Researcher: The target is an archaeal thioredoxin: MLKRTSKSEQENRVEYPDSPVYVNDSTLEETVRKYPLLLVDFYADWCAPCKMVAPVLEEIVRRDLHGKLVVAKINVDENSKSAMKYQAMSIPTMIIFKNGQIVERIVGALPKSAILSKIRRYL
The starting design is a nanobody: DVQLVESGGGVVQPGGSLRLSCVASGYLSRFPLVGWYRQAPGKEREKVAHIFNDGSTNYADSAKGRFTISRDESKNTVYLQMNSLRPEDTAAYYCRAVDLSSFQLYWGQGTLVTVSS

In silico complex, binder last:
């Protein structure tokens, strides 16, 4: 009955965010499926190197790779299921998904150029 | 190598109390953030409580008002006092310590708490 309306709304999901999105254990998997190229940043509020990486990821999403990359952030203190599933045993840990598949794993803070270099392999 | 040893689990009646202990190898001051987590059968591991070296704490909603986390530097131990226990508190309880020099997360092996009549 509302199939046509739902299909139209689903097809209007081409808009890319200009800043990182926050996900949790309930929403991570759908986010992985939604975007062709996704970087997931596993972090915690107490993690100083996570805080150093955060503005780098914001800049990459907003400027360098806007419309090409989505960054999702997930807090390991509140989302133990995802942290354990993806083996985020130290933080920050960043995982790059291409079409729903893990293609890269970055452990620890890296300079912007190193992070960009790894992402660009999959554009 | 980091070792965390939990103890104090057991079987208790609803409404009862238990105190869990997590003893850290070496000095507790190495771990300015320690927490208790739990995993019930068929469920995800979830945060129960955190304690920082400045004494500040953070509790899951399910623990507020019933559980108290504390640390004793002289015994290298973090405690979880659990009061007014309910059957839904039945779980394996795990200690997690954070080493802020490496940002590594260390887990203990767990201690089982069963709340049943």
């Amino acid at each position: 009955m509302l199939k046509r309306t739902s299909k139209s709304e689903q097809e209007n999901r081409v808009e890319y965010p200009d800043s990182p999105v926050y996900v949790n254990d309930s929403t991570l998997e759908e986010t992985v499926r939604k975007y062709p190229l996704l970087l997931v940043d596993f972090y915690a509020d107490w993690c100083a190197p996570c805080k150093m990486v955060a503005p780098v990821l914001e800049e990459i999403v907003r400027r360098d790779l806007h419309g090409k990359l989505v960054v999702a952030k997930i807090n390991v203190d509140e989302n133990s299921k995802s942290a354990m599933k993806y083996q985020a045993m130290s933080i920050p840990t960043m995982i790059i998904f291409k079409n729903g598949q893990i293609v890269e794993r970055i452990v620890g803070a890296l300079p912007k150029s190193a992070i960009l270099s790894k992402i660009r392999r999959y554009l | 190598d980091v070792q965390l040893v939990e103890s104090g689990g057991g079987v208790v009646q609803p409404g009862g109390s238990l105190r869990l202990s997590c003893v850290a190898s070496g000095y507790l001051s190495r771990f300015p953030l320690v927490g208790w987590y739990r995993q019930a059968p068929g469920k995800e591991r979830e945060k129960v409580a955190h304690i920082f070296n400045d004494g500040s704490t953070n509790y899951a909603d399910s623990a507020k008002g019933r559980f108290t986390i504390s640390r004793d530097e002289s015994k290298n131990t973090v405690y979880l006092q659990m009061n007014s226990l309910r059957p839904e508190d039945t779980a394996a309880y795990y200690c997690r310590a954070v080493d802020l020099s490496s940002f590594q997360l260390y887990w203990g092996q767990g201690t089982l708490v069963t709340v049943s009549s």
How does it sit?

Modeller: Numbering each chain sequentially, binder L33, V98, L100, F103 and L105 gather around target W46. In CDR3, F103 and L105 form backbone hydrogen bonds with target I91 and M89. Binder R96, K47 and E44 make salt bridges to target D77, E78 and K81, respectively. Every structure and binding effect here is computed, not measured.

Researcher: What do L to F at binder position 33 and L to R at 100 do?

Modeller: Computed binding goes down sharply. Both leucines lay against target W46, and the candidate has no reliable pose. Added bulk or charge may be responsible.

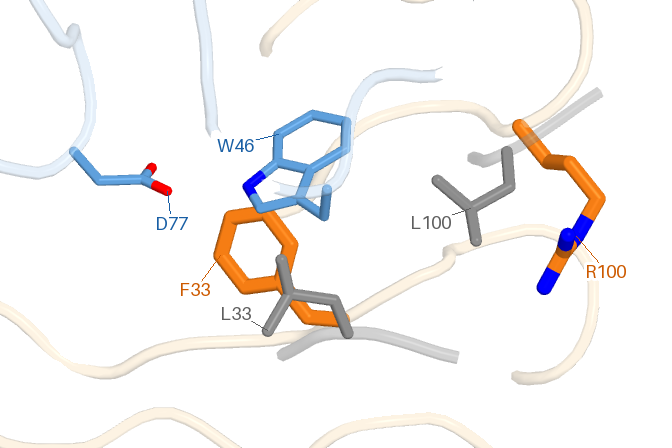
L to F at 33 and L to R at 100 with target W46 and D77 (old side chains gray, new orange, target blue). Here and below, any dashes link polar atoms that lie close in one sampled model; the text goes by what most predictions agree on, which may be fewer bonds.

Researcher: And H to K at position 50, with F to W at 103?

Modeller: The pair is predicted to be neutral. K50 forms a salt bridge with target D77 and W103 additionally reaches target A48, but binder L100 leaves target W46, perhaps offsetting those gains.

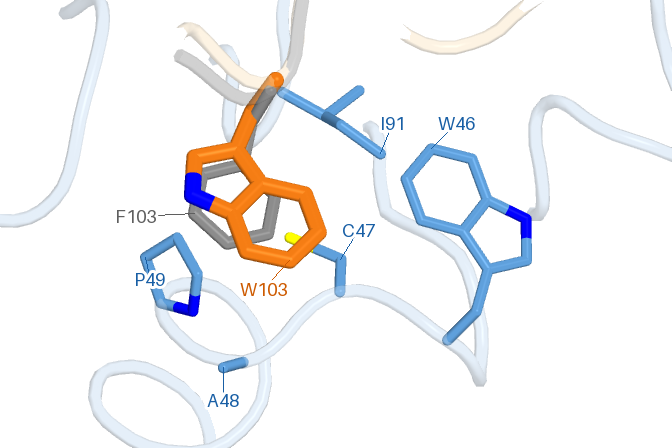
F to W at 103, with target W46 through P49.

Researcher: What about H to S at position 50 and Q to I at 104?

Modeller: Predicted binding is essentially unchanged. Serine gives up histidine's contact with target D77, and isoleucine only grazes target M89 and S90, suggesting neither original side chain is essential.

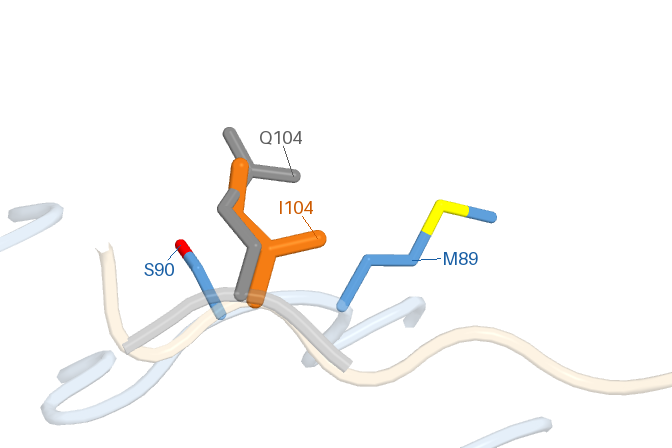
Q to I at 104, with target M89 and S90.

Researcher: L to V at position 33, with D to L at 99?

Modeller: Predicted binding is greatly improved, and this becomes the parent sequence. V33 still meets target W46, which gains binder F52 and loses binder L100 and L105. Position 99 makes no stable contact either way. A better fit or the removed charge could explain the gain.

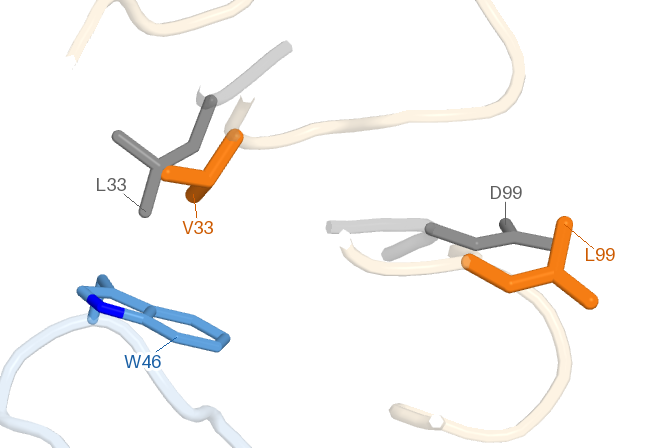
L to V at 33 and D to L at 99, with target W46.

Researcher: How about F to Y at position 103 and Q to R at 104?

Modeller: Together they are predicted to be beneficial, and both carry forward. Y103 keeps phenylalanine's contacts with target W46, C47, P49 and I91, and R104 rests on target S90 as glutamine did, so contacts leave the gain unexplained.

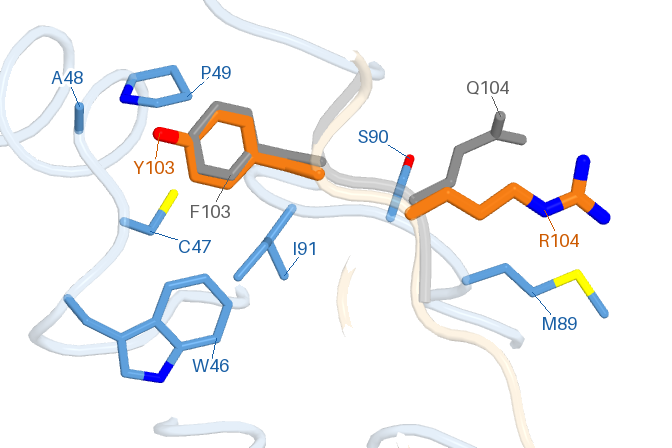
F to Y at 103 and Q to R at 104, with target W46, P49 and S90.

Researcher: V to I at position 33, with Y to I at 103?

Modeller: That is expected to hurt badly. I33 stays against target W46, but I103 loses target C47 and P49. A branched side chain probably cannot span the surface a ring covers.

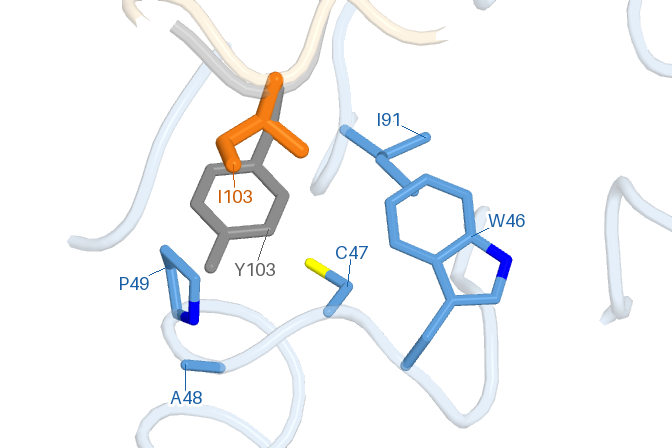
Y to I at 103, with target W46, P49 and I91.

Researcher: Suppose H to K at position 50 comes with V to I at 98.

Modeller: Computed binding goes down. Lysine turns the contact with target D77 into a salt bridge, and I98 still touches target W46. The contacts show no clear cause, though isoleucine might crowd that tryptophan.

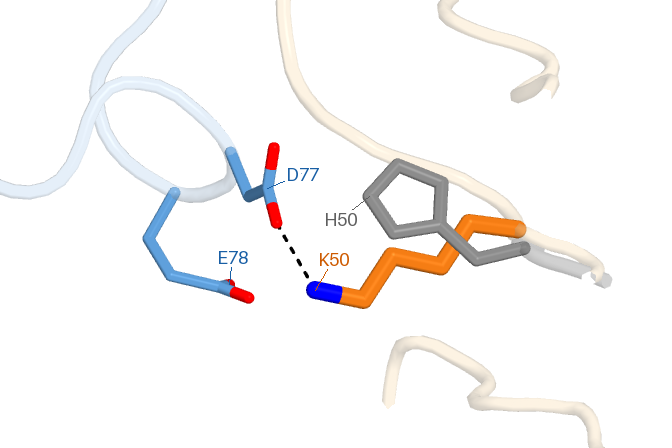
H to K at 50, with target D77 and E78.

Researcher: R to S at position 96 and Y to F at 103?

Modeller: This is predicted to be strongly deleterious, and the binder cannot be placed with confidence. Serine cannot reproduce arginine's salt bridge to target D77, a plausible cause, although tyrosine's hydroxyl disappears too.

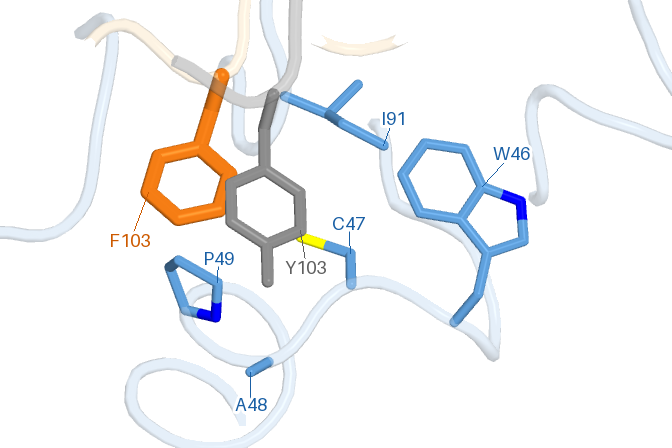
Y to F at 103, with target W46, P49 and I91.

Researcher: What of H to N at position 50 and Y to W at 103?

Modeller: They are predicted to be harmless, without displacing the parent sequence. N50 and binder Y37 hydrogen-bond to target D77, while W103 keeps tyrosine's contacts and adds target A48. There appears to be room for a larger ring.

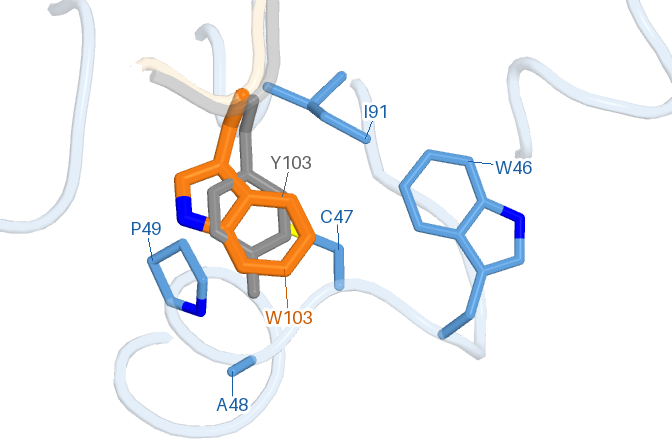
Y to W at 103, with target W46 through P49.

Researcher: V to Y at position 33, alongside H to Y at 50?

Modeller: Predicted binding is greatly reduced. Y33 retains target W46 and adds a hydrogen bond to target D77, but Y50 loses its contact with that aspartate. Two tyrosines may be too bulky here.

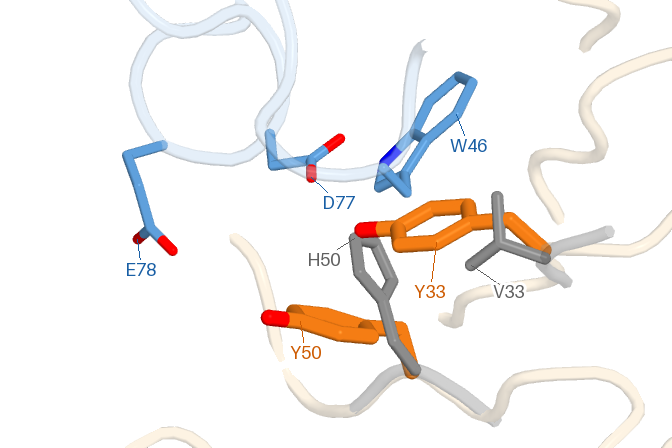
V to Y at 33 and H to Y at 50, with target W46, D77 and E78.

Researcher: And R to K at position 96, with S to T at 102?

Modeller: The substitutions are predicted to be harmful. K96 preserves the salt bridge to target D77, and position 102 still just brushes target S90. Arginine's broad, flat charged group may suit the aspartate better, but the contacts do not settle it.

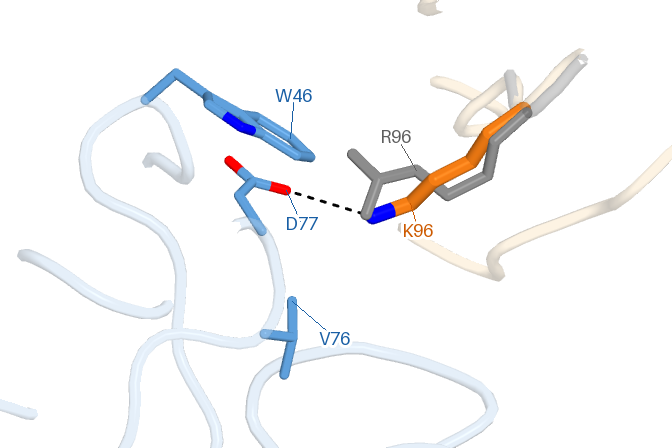
R to K at 96, with target W46, V76 and D77.

Researcher: Y to S at position 103 and R to V at 104?

Modeller: Computed binding drops steeply. V104 still meets target S90. S103 keeps the backbone hydrogen bond to target I91 but loses all the ring's packing, suggesting that backbone pairing alone is insufficient.

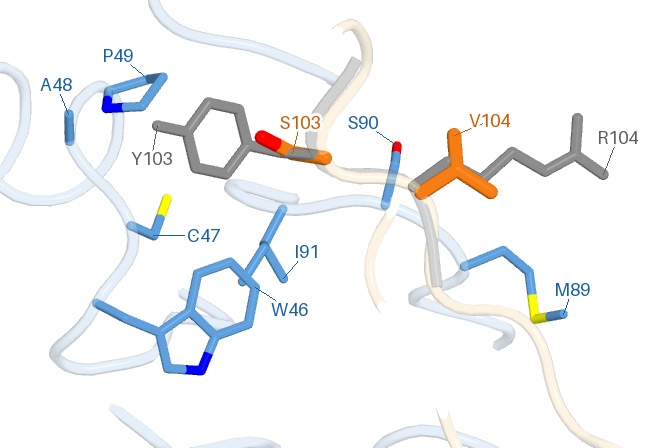
Y to S at 103 and R to V at 104, with target W46, P49 and S90.

Researcher: What happens with V to I at position 98 and R to P at 104?

Modeller: They are expected to hurt severely. The old residues touched target W46 and S90, and no dependable pose emerges for the candidate. Proline restricts the backbone and may distort the stretch that pairs with target M89 and I91.

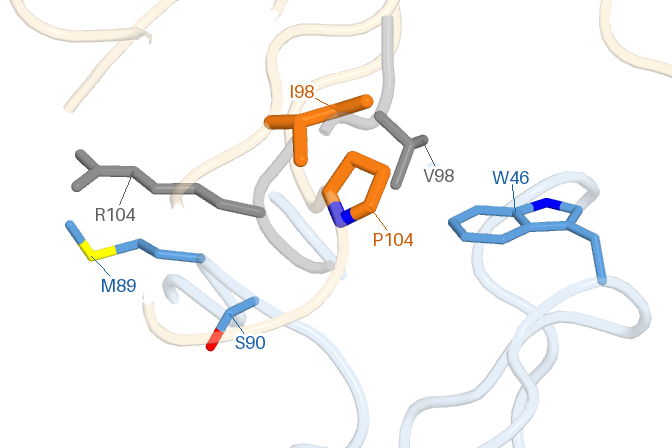
V to I at 98 and R to P at 104, with target W46, M89 and S90.

Researcher: R to P at position 96, plus L to F at 105?

Modeller: Predicted binding falls far below the parent sequence. F105 trades packing against target M89 for W46, V76 and I91, keeping its backbone bond. P96 loses the salt bridge to target D77, and binder E44 loses its bridge to target K81. Those losses probably outweigh the new packing.

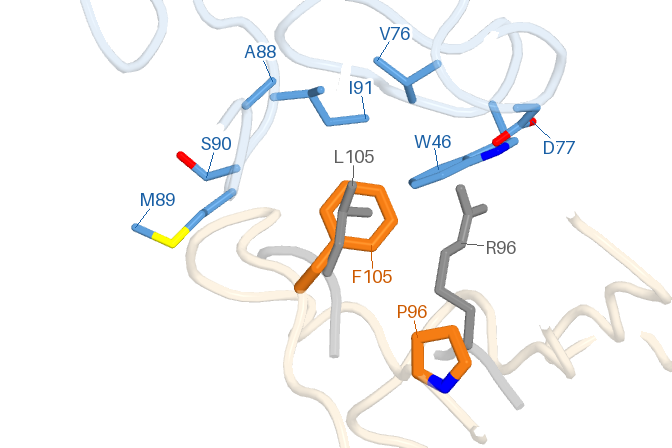
R to P at 96 and L to F at 105, with target W46, D77 and M89.

Researcher: F to Y at position 52 and Y to L at 103?

Modeller: This combination is predicted to be deleterious. Y52 remains on target W46, whereas L103 packs only against target P49, with its backbone bond intact. That again suggests a preference for a ring at 103.

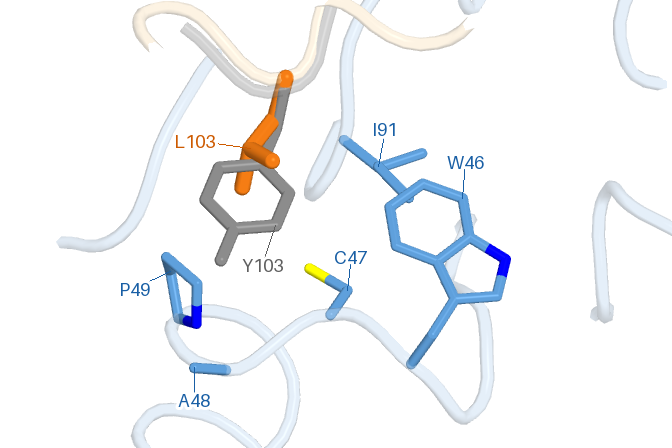
Y to L at 103, with target W46, P49 and I91.

Researcher: How does R to K at position 96 fare with Y to F at 103?

Modeller: Computed binding goes down a long way. The salt bridge to target D77 and the ring's contacts all persist, so they offer no explanation. Both candidates with K96 fall behind, though neither isolates it.

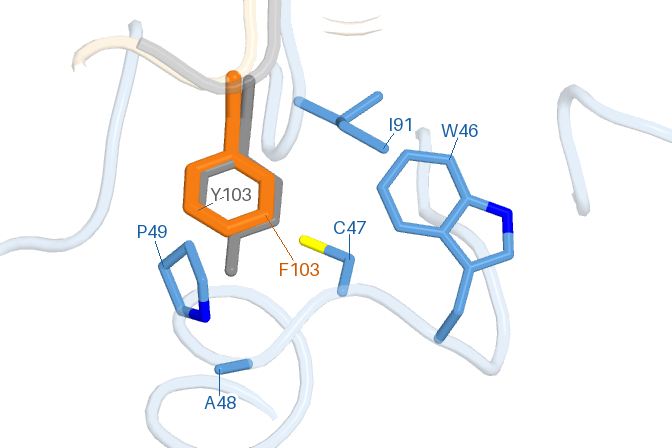
Y to F at 103, with target W46, P49 and I91.

Researcher: P to V at position 32 and V to A at 98?

Modeller: These are predicted to be helpful, giving a new parent sequence. V32 reaches target W46, where proline had no stable contact. A98 still touches that tryptophan, and binder L105 returns to it. Alanine may leave its neighbours room to close in.

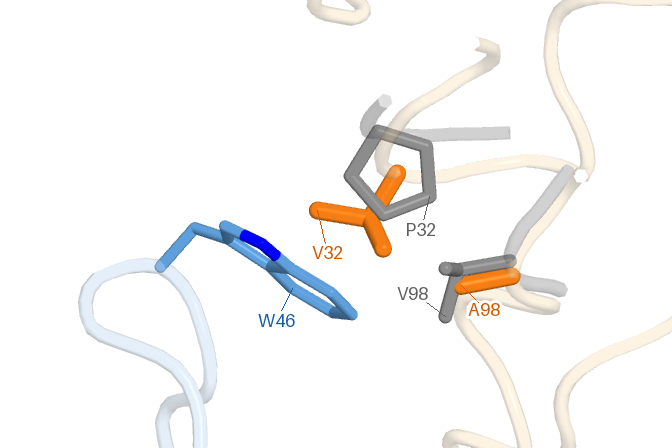
P to V at 32 and V to A at 98, with target W46.

Researcher: F to I at position 52, with R to E at 104?

Modeller: Predicted binding is about the same, so the parent sequence stays. I52 keeps target W46, while E104 keeps target S90 but loses M89. Binder Y37 replaces H50 against target D77. Charge reversal at 104 seems tolerated in this pairing.

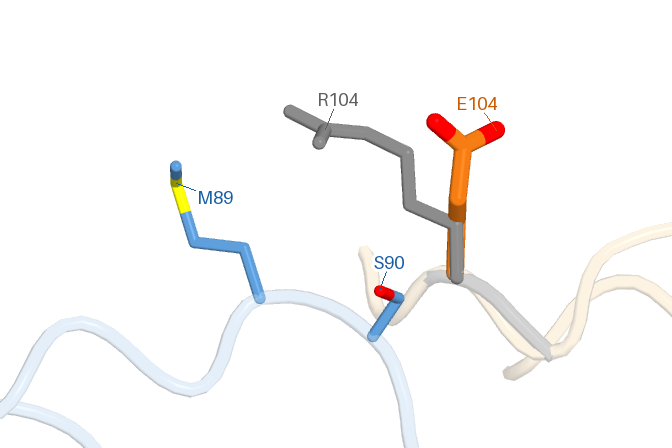
R to E at 104, with target M89 and S90.

Researcher: Which design is best overall?

Modeller: The one carrying V32, V33, A98, L99, Y103 and R104, with a confidently modelled interface and predicted binding far above the start: DVQLVESGGGVVQPGGSLRLSCVASGYLSRFVVVGWYRQAPGKEREKVAHIFNDGSTNYADSAKGRFTISRDESKNTVYLQMNSLRPEDTAAYYCRAALLSSYRLYWGQGTLVTVSS

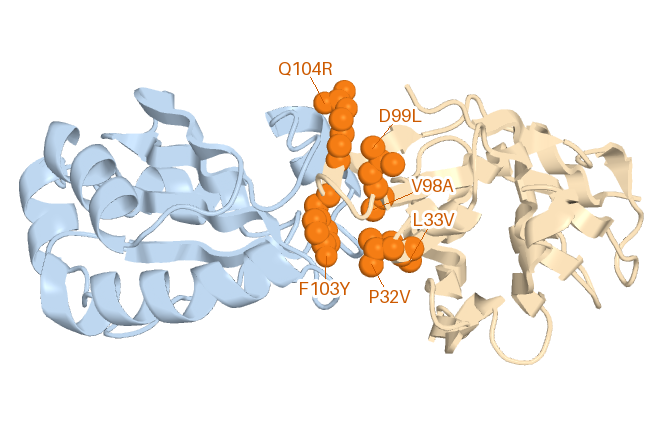
The final complex, target pale blue and binder pale orange, with side chains that differ from the start as orange spheres.

Researcher: What does this target want from a binder?

Modeller: The predictions favor a nonpolar pocket around target W46, with compact side chains at binder positions 32, 33 and 98, supported by F52 and L105. Leucine at 99 accompanies the large gain, though paired substitutions leave individual credit uncertain.

They also favor arginine at 96 facing target D77, an aromatic ring such as tyrosine or tryptophan at 103, and a CDR3 backbone paired with target M89 and I91. Binder positions 50 and 104 look more permissive, and extra polar contacts from 50 bring no evident gain. The predictions argue against rings at 33, isoleucine at 98, replacing R96, non-aromatic residues at 103 and proline at 104.